Interviewer: The target is the hydrogenase maturation factor HypA from Gemmatimonadota: MHELSLALQIREICERELEKLPESRLTALGVEVGAFSAVEVETLSFCLQVVMSERFDGVRCEVIRQPGTAACSSCGLQFEVTQAPFECPSCGALARGVSGGDSLQVSYIEVESER

The starting nanobody, numbered sequentially along its chain, is: QVQLQESGGGLVQPGGSLRLSCIASGRTDEVNGVGWFRQVPGKERTFVSGIELESDSTYYVNSVKGRFTISRDRAKNTVYLQMNSLKPEDTAVYYCAAFSLEKYKLYWGQGTQVTVSS

Folding the sequences together gives this model.
């Protein structure tokens, strides 16, 4: 199940960031998942909480869907999209491409000092 | 080793209810979470619901939110899935899975058939 593998990779990222912050306790993290990603958000949320709670006491995990960004080829407007077709809200032309929306990334961590 | 046994499946009419049980035995102290998955013939198993055992946080796919409730009885090492307002689309073999991060392993039960039909 690849959501478990993703959750383990996210934990590894968090562990690396915490190495830079000695004497800190991880209290929360946020993960962004693109709206066009095949990742199932509730499955990832479950796997992430299981993985993170095993390593970090009391950590809260947030998984957020993020829209993609399209640029209208006719008028140049940049706008957010969650599904095709990518119709420009300003002029009605169809955008031919989208950026983002298929990624997965850690967007933030929160820590507390243990000293 | 963790062993899992599902029960509670059966045939039910649309709108009906079933309660699935997943009883864990063996090294249950190593289990970090329990999830319910379902499988329709010819497709991969898909996540339905899960419970993280340290915090008792619960998770549901959108198609079952408000209809299914996951819970556990720690003393009996049992996780339940209460399924209400069942629809034909819920027809599947339901499996429970136990997550052991100490072993980097998922343990699976044998599955229980749920059939929702007139």
């Amino acid at each position: 199940m690849h959501e478990l593998s993703l959750a383990l990779q996210i934990r590894e990222i968090c562990e690396r960031e915490l190495e830079k912050l000695p004497e800190s306790r991880l209290t929360a993290l946020g993960v962004e998942v693109g709206a066009f990603s095949a990742v199932e958000v509730e499955t990832l949320s479950f796997c992430l909480q299981v993985v993170m709670s095993e390593r970090f006491d009391g950590v809260r995990c947030e998984v957020i869907r993020q829209p993609g960004t399209a640029a209208c080829s006719s008028c140049g407007l940049q706008f957010e999209v969650t599904q095709a077709p990518f119709e420009c809200p300003s002029c009605g032309a169809l955008a031919r491409g989208v950026s983002g929306g298929d990624s997965l990334q850690v967007s933030y961590i929160e820590v507390e000092s243990e000293r | 080793q963790v062993q899992l046994q599902e029960s509670g499946g059966g045939l039910v009419q649309p709108g009906g209810s079933l309660r699935l049980s997943c009883i864990a035995s063996g090294r249950t102290d190593e289990v970090n979470g329990v999830g319910w998955f379902r499988q329709v013939p010819g497709k991969e198993r898909t996540f339905v619901s899960g419970i993280e055992l340290e915090s008792d946080s619960t998770y549901y796919v959108n198609s079952v939110k408000g209809r299914f409730t996951i819970s556990r009885d720690r003393a009996k090492n049992t996780v339940y899935l209460q399924m209400n307002s069942l629809k034909p689309e819920d027809t599947a073999v339901y499996y429970c899975a136990a997550f052991s991060l100490e072993k980097y392993k998922l343990y699976w039960g044998q599955g229980t058939q749920v059939t929702v039909s007139s």

Designer: Every structure and every effect on binding here is a computed estimate, not a measurement.

Interviewer: Should G33K, G50T and S55F, taken together, go into affinity maturation?

Designer: No, they are predicted to undermine binding badly. G33 in CDR1 and G50 in CDR2 graze target F46, with G33 also near target V50, while S55 has no steady contact. The mutant cannot be placed reliably on the target. The glycines may leave room for the target's helix, but I can't single out one mutation. The starting design remains the current lead.

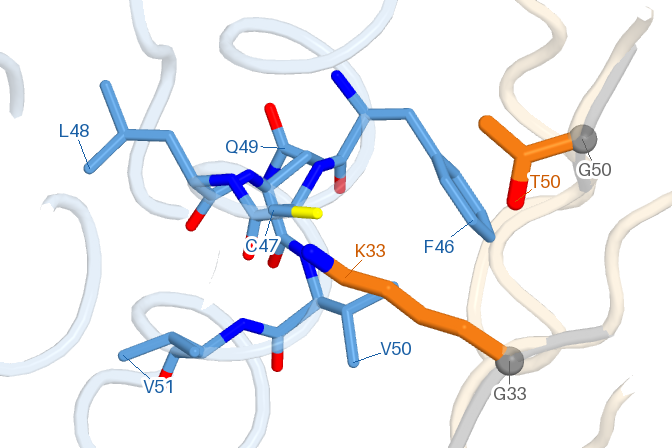
G33K and G50T laid onto the earlier pose near target F46 and V50, with old side chains gray, new ones orange and target residues blue. Each close-up shows one of several predicted models, with close polar atoms joined by dashes; the text goes by what most predictions agree on, which may be fewer bonds.

Interviewer: How would the binder fare with E52R?

Designer: Likely worse than the current lead, so it is dropped. This CDR2 glutamate rests against target Q49, V50 and S53, whereas arginine leaves the binding pose uncertain. Its extra length or reversed charge may suit that spot poorly.

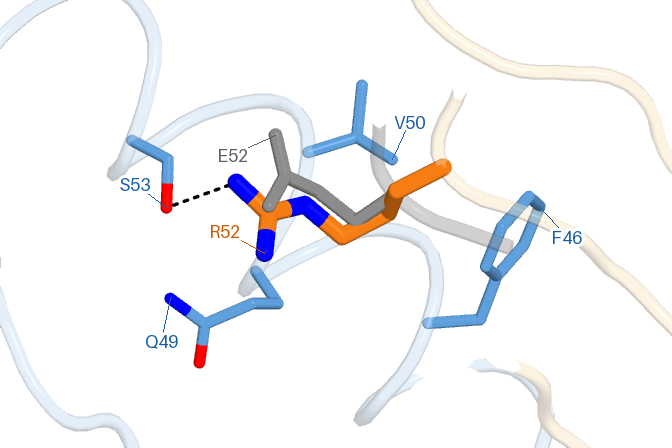
E52R with target F46, Q49, V50 and S53.

Interviewer: Which way does binding move with G33F, G50F and Y104G?

Designer: Sharply downward in the prediction, so none is kept. Both glycines lie close to target F46, and Y104 in CDR3 brushes target L8 and R11. No convincing complex emerges after the swap. The new rings could crowd the helix, though losing the tyrosine may also matter.

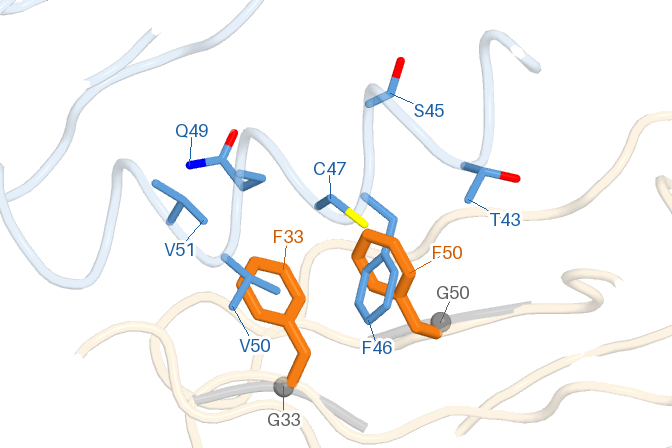
G33F and G50F laid onto the earlier pose near target F46 and V50.

Interviewer: If L53F were made, would binding suffer?

Designer: No, it is expected to improve, and this design becomes the current lead. Neither leucine nor phenylalanine at this CDR2 position touches the target steadily, so the contacts don't explain the gain.

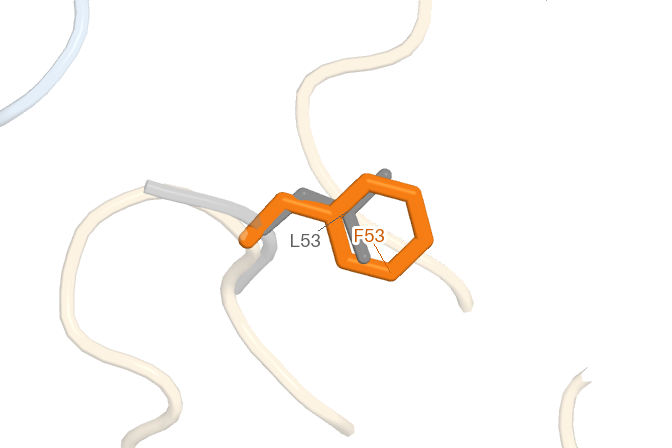
L53F, with no target residue close enough to draw.

Interviewer: Do G50Y, I51P and L101V together tighten or loosen the modelled complex?

Designer: They loosen it greatly, and we keep the current lead. G50 and I51 in CDR2 skim target F46, while L101 in CDR3 sits against target V50, V51 and E54. The mutant finds no dependable pose. Tyrosine adds bulk and proline could distort the backbone, but the blame can't be divided from this design.

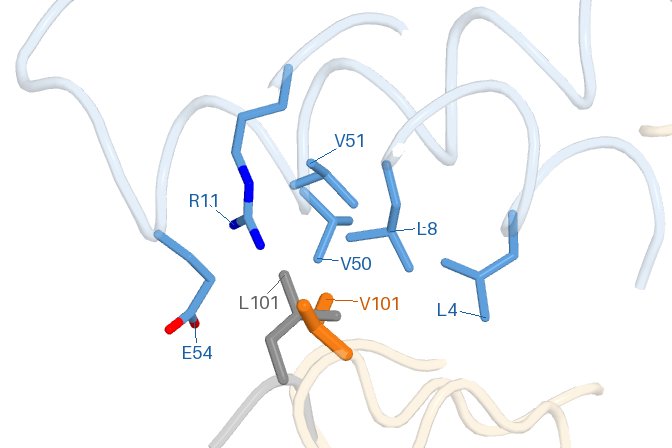
L101V with target L4, V50, V51 and E54.

Interviewer: Any binding benefit from G35N?

Designer: None, it is a large predicted liability and is discarded. G35 in CDR1 makes only glancing contact with target F46, and with asparagine the pose becomes unreliable. I infer that even a modest polar side chain is unwelcome beside that ring.

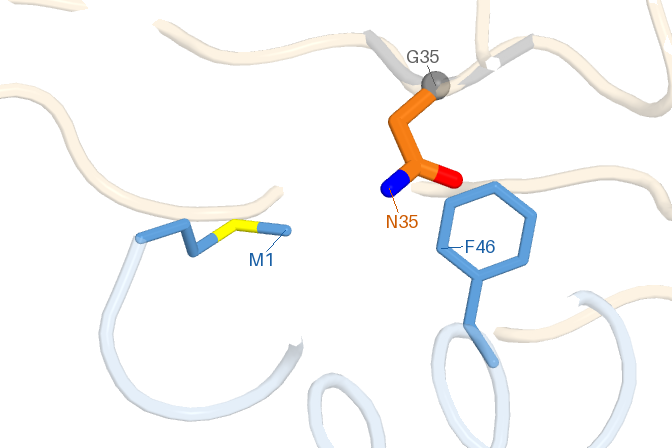
G35N laid onto the earlier pose near target M1 and F46.

Interviewer: Is D29S worth taking into maturation?

Designer: It's optional, since predicted binding is about the same. Neither residue at this CDR1 position has a lasting target contact, which probably makes the lost charge unimportant. The current lead keeps D29.

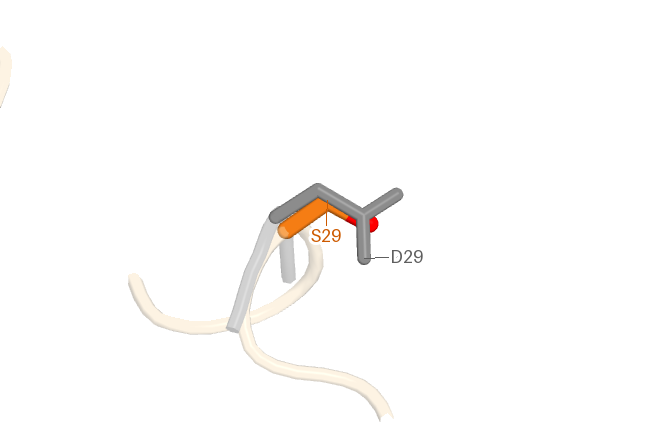
D29S, with no target residue close enough to draw.

Interviewer: How would a binder carrying L106D compare?

Designer: Likely better, and it becomes the current lead. The CDR3 leucine has no steady contact, but aspartate lies against target M1 and hydrogen-bonds to its backbone, plausibly anchoring the start of that chain.

Elsewhere, binder F37 meets target T43, binder V61 meets target E42, and binder Y59 hydrogen-bonds to target Q49. Binder E54 is also no longer close to the like-charged target D57. These changes may help too, although binder E52 loses target Q49 and binder Y59 loses target S45.

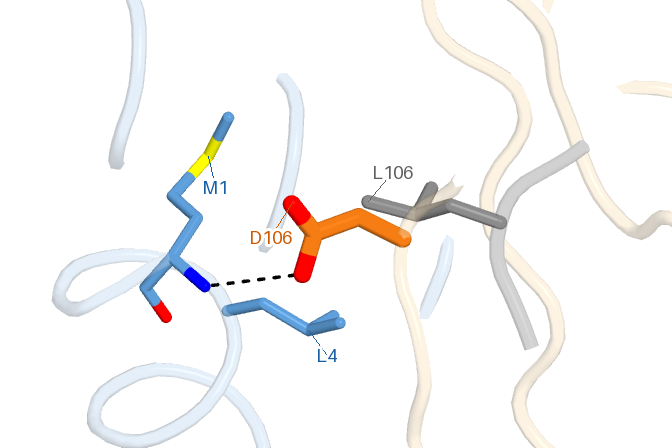
L106D with target M1 and L4.

Interviewer: Where does binding go with E52W, L101F and Y104I?

Designer: Steeply down in the model, so the current lead stands. Binder E52 touches target V50, and tryptophan extends that to target S53 and E54. F101 keeps the leucine's partners and adds target L4, while I104 touches target L8 as the tyrosine does. However, binder Y59 loses its hydrogen bond to target Q49, and binder E54 leaves target S53. Wider contact need not mean a better fit, though no single cause is clear.

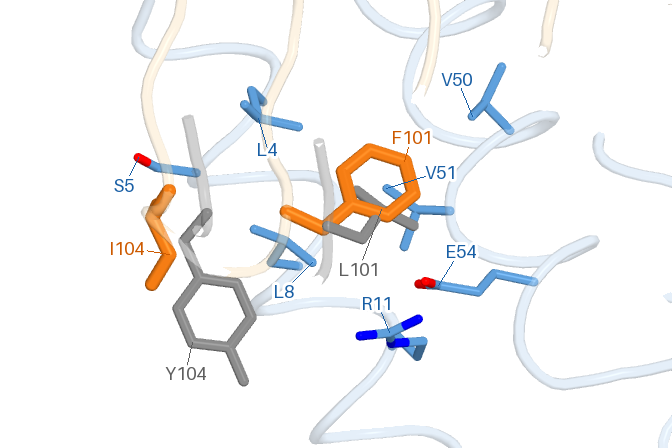
L101F and Y104I with target L4, L8, V50, V51 and E54.

Interviewer: Would binding suffer with L101Y?

Designer: Yes, heavily by the prediction, so leucine stays. It nestles against target V50, V51 and E54, whereas tyrosine gives up the valines and lies against target R11 and E54. Binder D106 loses its hydrogen bond to target M1, binder F37 and V61 lose target T43 and E42, and binder E54 again approaches target D57. The ring seems too large for this hydrophobic patch.

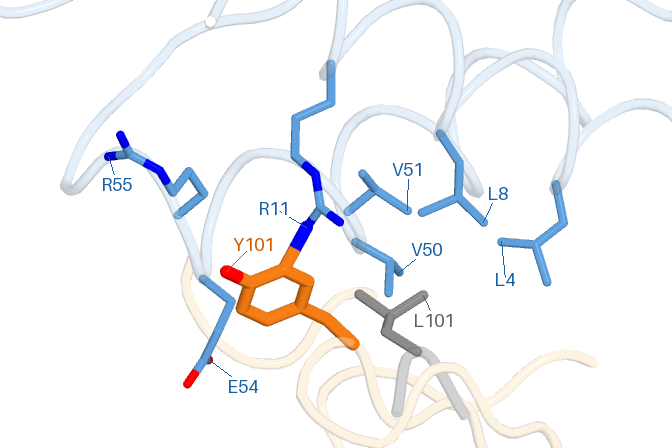
L101Y with target R11, V50, V51 and E54.

Interviewer: In the model, does G33R tighten or loosen the complex?

Designer: It loosens it severely and is rejected. The glycine just reaches target V50, and arginine leaves no trustworthy pose. With G33 mutated alone, the suggestion that this site lacks room for a large side chain gains support.

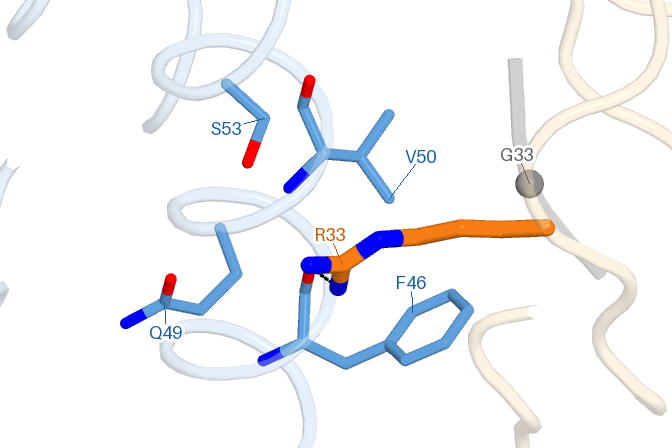
G33R with target F46, Q49, V50 and S53.

Interviewer: Is anything gained from F99I?

Designer: No predicted benefit and no harm, so the current lead is unchanged. This CDR3 phenylalanine contacts target M1, L4 and F46, and isoleucine keeps them while adding target V50. Some nearby contacts return, but others go, including binder Y59's hydrogen bond to target Q49 and binder W108's contact with target M1. Hydrophobic character seems to matter here more than a ring.

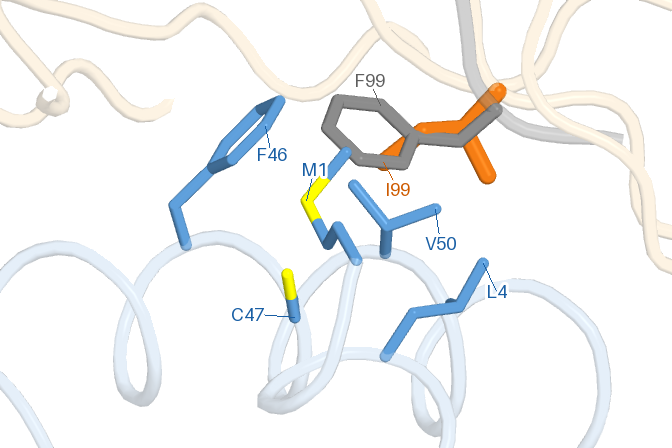
F99I with target M1, L4, F46, C47 and V50.

Interviewer: Should G35F go into the maturation round?

Designer: No, it appears to undermine predicted binding severely. Replacing the glycine beside target F46 leaves the model unable to settle on a pose. Polar and hydrophobic replacements both fare badly, which points to a lack of space.

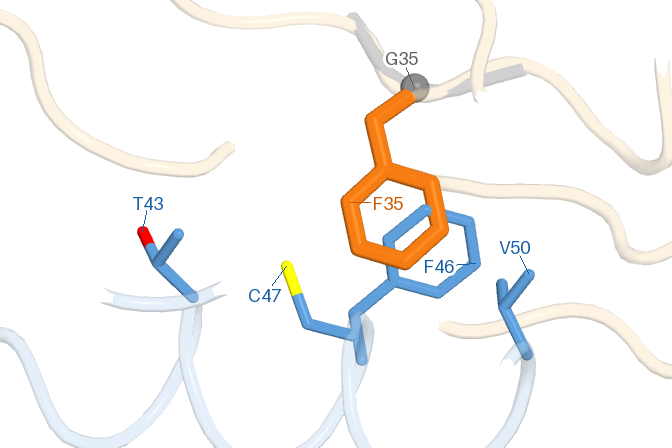
G35F laid onto the earlier pose near target T43, F46, C47 and V50.

Interviewer: How would G33H, I51Y and L101R fare together?

Designer: Likely far worse than the current lead, which we keep. Histidine presses against target F46 and V50, where glycine only skims V50, and Y51 grazes target F46 as isoleucine does. Arginine abandons the leucine's valine partners and hardly reaches target E54. The pose shifts, and binder E52, E54 and V61 lose contacts. Crowding and lost hydrophobic contact are both plausible causes.

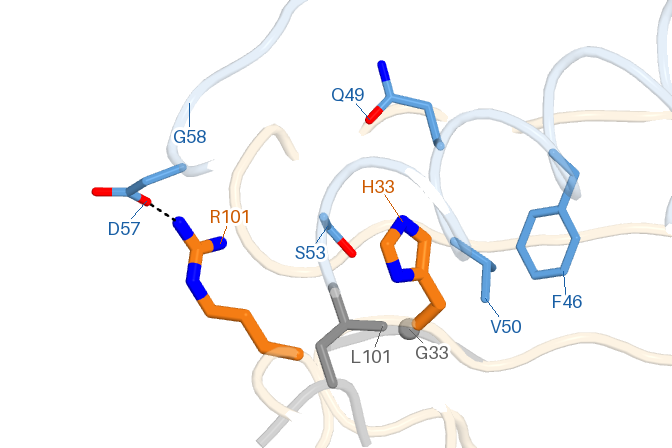
L101R and G33H, with the old binder laid onto the new pose, near target F46, V50 and S53.

Interviewer: Which direction does binding take with E52Q, F99I and L101V?

Designer: Upward in the prediction, making this the current lead. Glutamine retains the glutamate's contact with target V50 and adds a hydrogen bond to target S53. I99 keeps target M1, L4 and F46 and adds C47 and V50, while V101 preserves the leucine's partners. Binder D106 also reaches target L4, though binder Y59's hydrogen bond and binder E54's contact with target S53 disappear.

Compact hydrophobic side chains and a neutral amide may fit the helix better. F99I alone is neutral, but the gain can't be assigned to any one mutation.

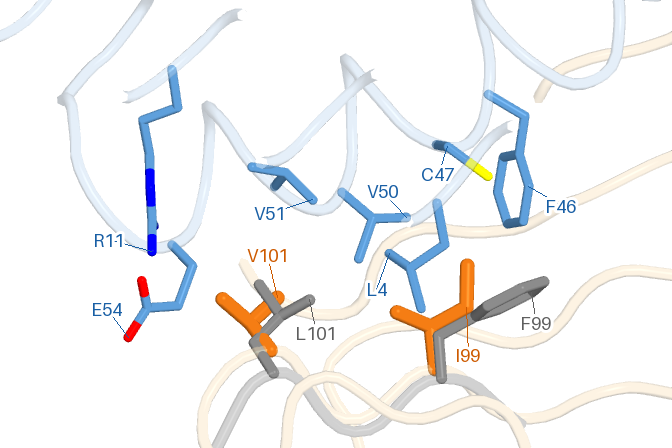
F99I and L101V with target L4, F46, C47, V50, V51 and E54.

Interviewer: If G50Y were made on its own, would binding suffer?

Designer: Yes, it is expected to suffer greatly, so glycine stays. Tyrosine turns a light touch on target F46 into firm contact with F46 and V50, and binder F37 switches from target T43 to F46. But binder Q52 loses target V50 and binder Y59 loses target F46. The ring seems to displace its neighbours.

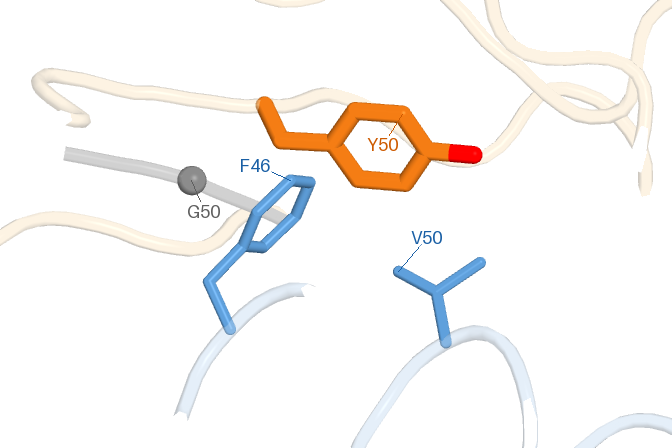
G50Y with target F46 and V50.

Interviewer: Which design is best overall?

Designer: The one carrying E52Q, L53F, F99I, L101V and L106D, which is predicted to bind far better than the start: QVQLQESGGGLVQPGGSLRLSCIASGRTDEVNGVGWFRQVPGKERTFVSGIQFESDSTYYVNSVKGRFTISRDRAKNTVYLQMNSLKPEDTAVYYCAAISVEKYKDYWGQGTQVTVSS

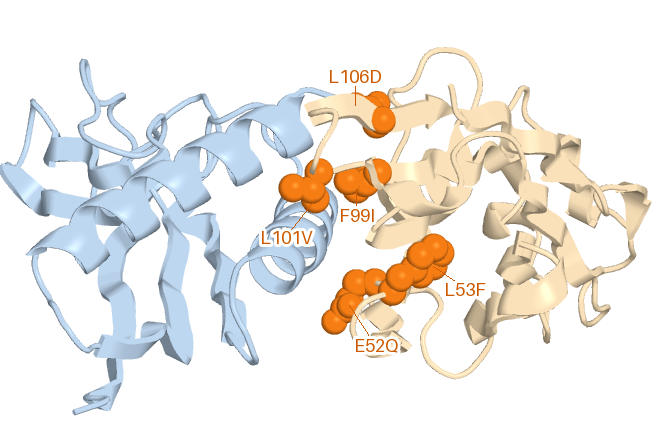
The whole final complex, with the target pale blue, the binder pale orange and the side chains that differ from the start as orange spheres.

Interviewer: What does this target want from a binder?

Designer: The predictions favor hydrophobic cover for target M1, L4, F46, V50 and V51. Binder position 99 accepts isoleucine or phenylalanine, and 101 suits valine or leucine. Binder F37, F47, Y59, V61 and W108 cover target M1 and the stretch from E42 to Q49, while binder Y104 meets target L8.

At the edges, they favor hydrogen-bonding side chains: binder D106 for the backbone of target M1 and, less certainly, binder Q52 for target S53. Binder F53 is also favored, for reasons the contacts don't reveal.

They favor keeping glycine at binder positions 33, 35 and 50, apparently to leave room for target F46 and V50. Avoid larger side chains there, arginine at binder 52 and tyrosine at binder 101, and be wary of other bulky residues at 52 and 101.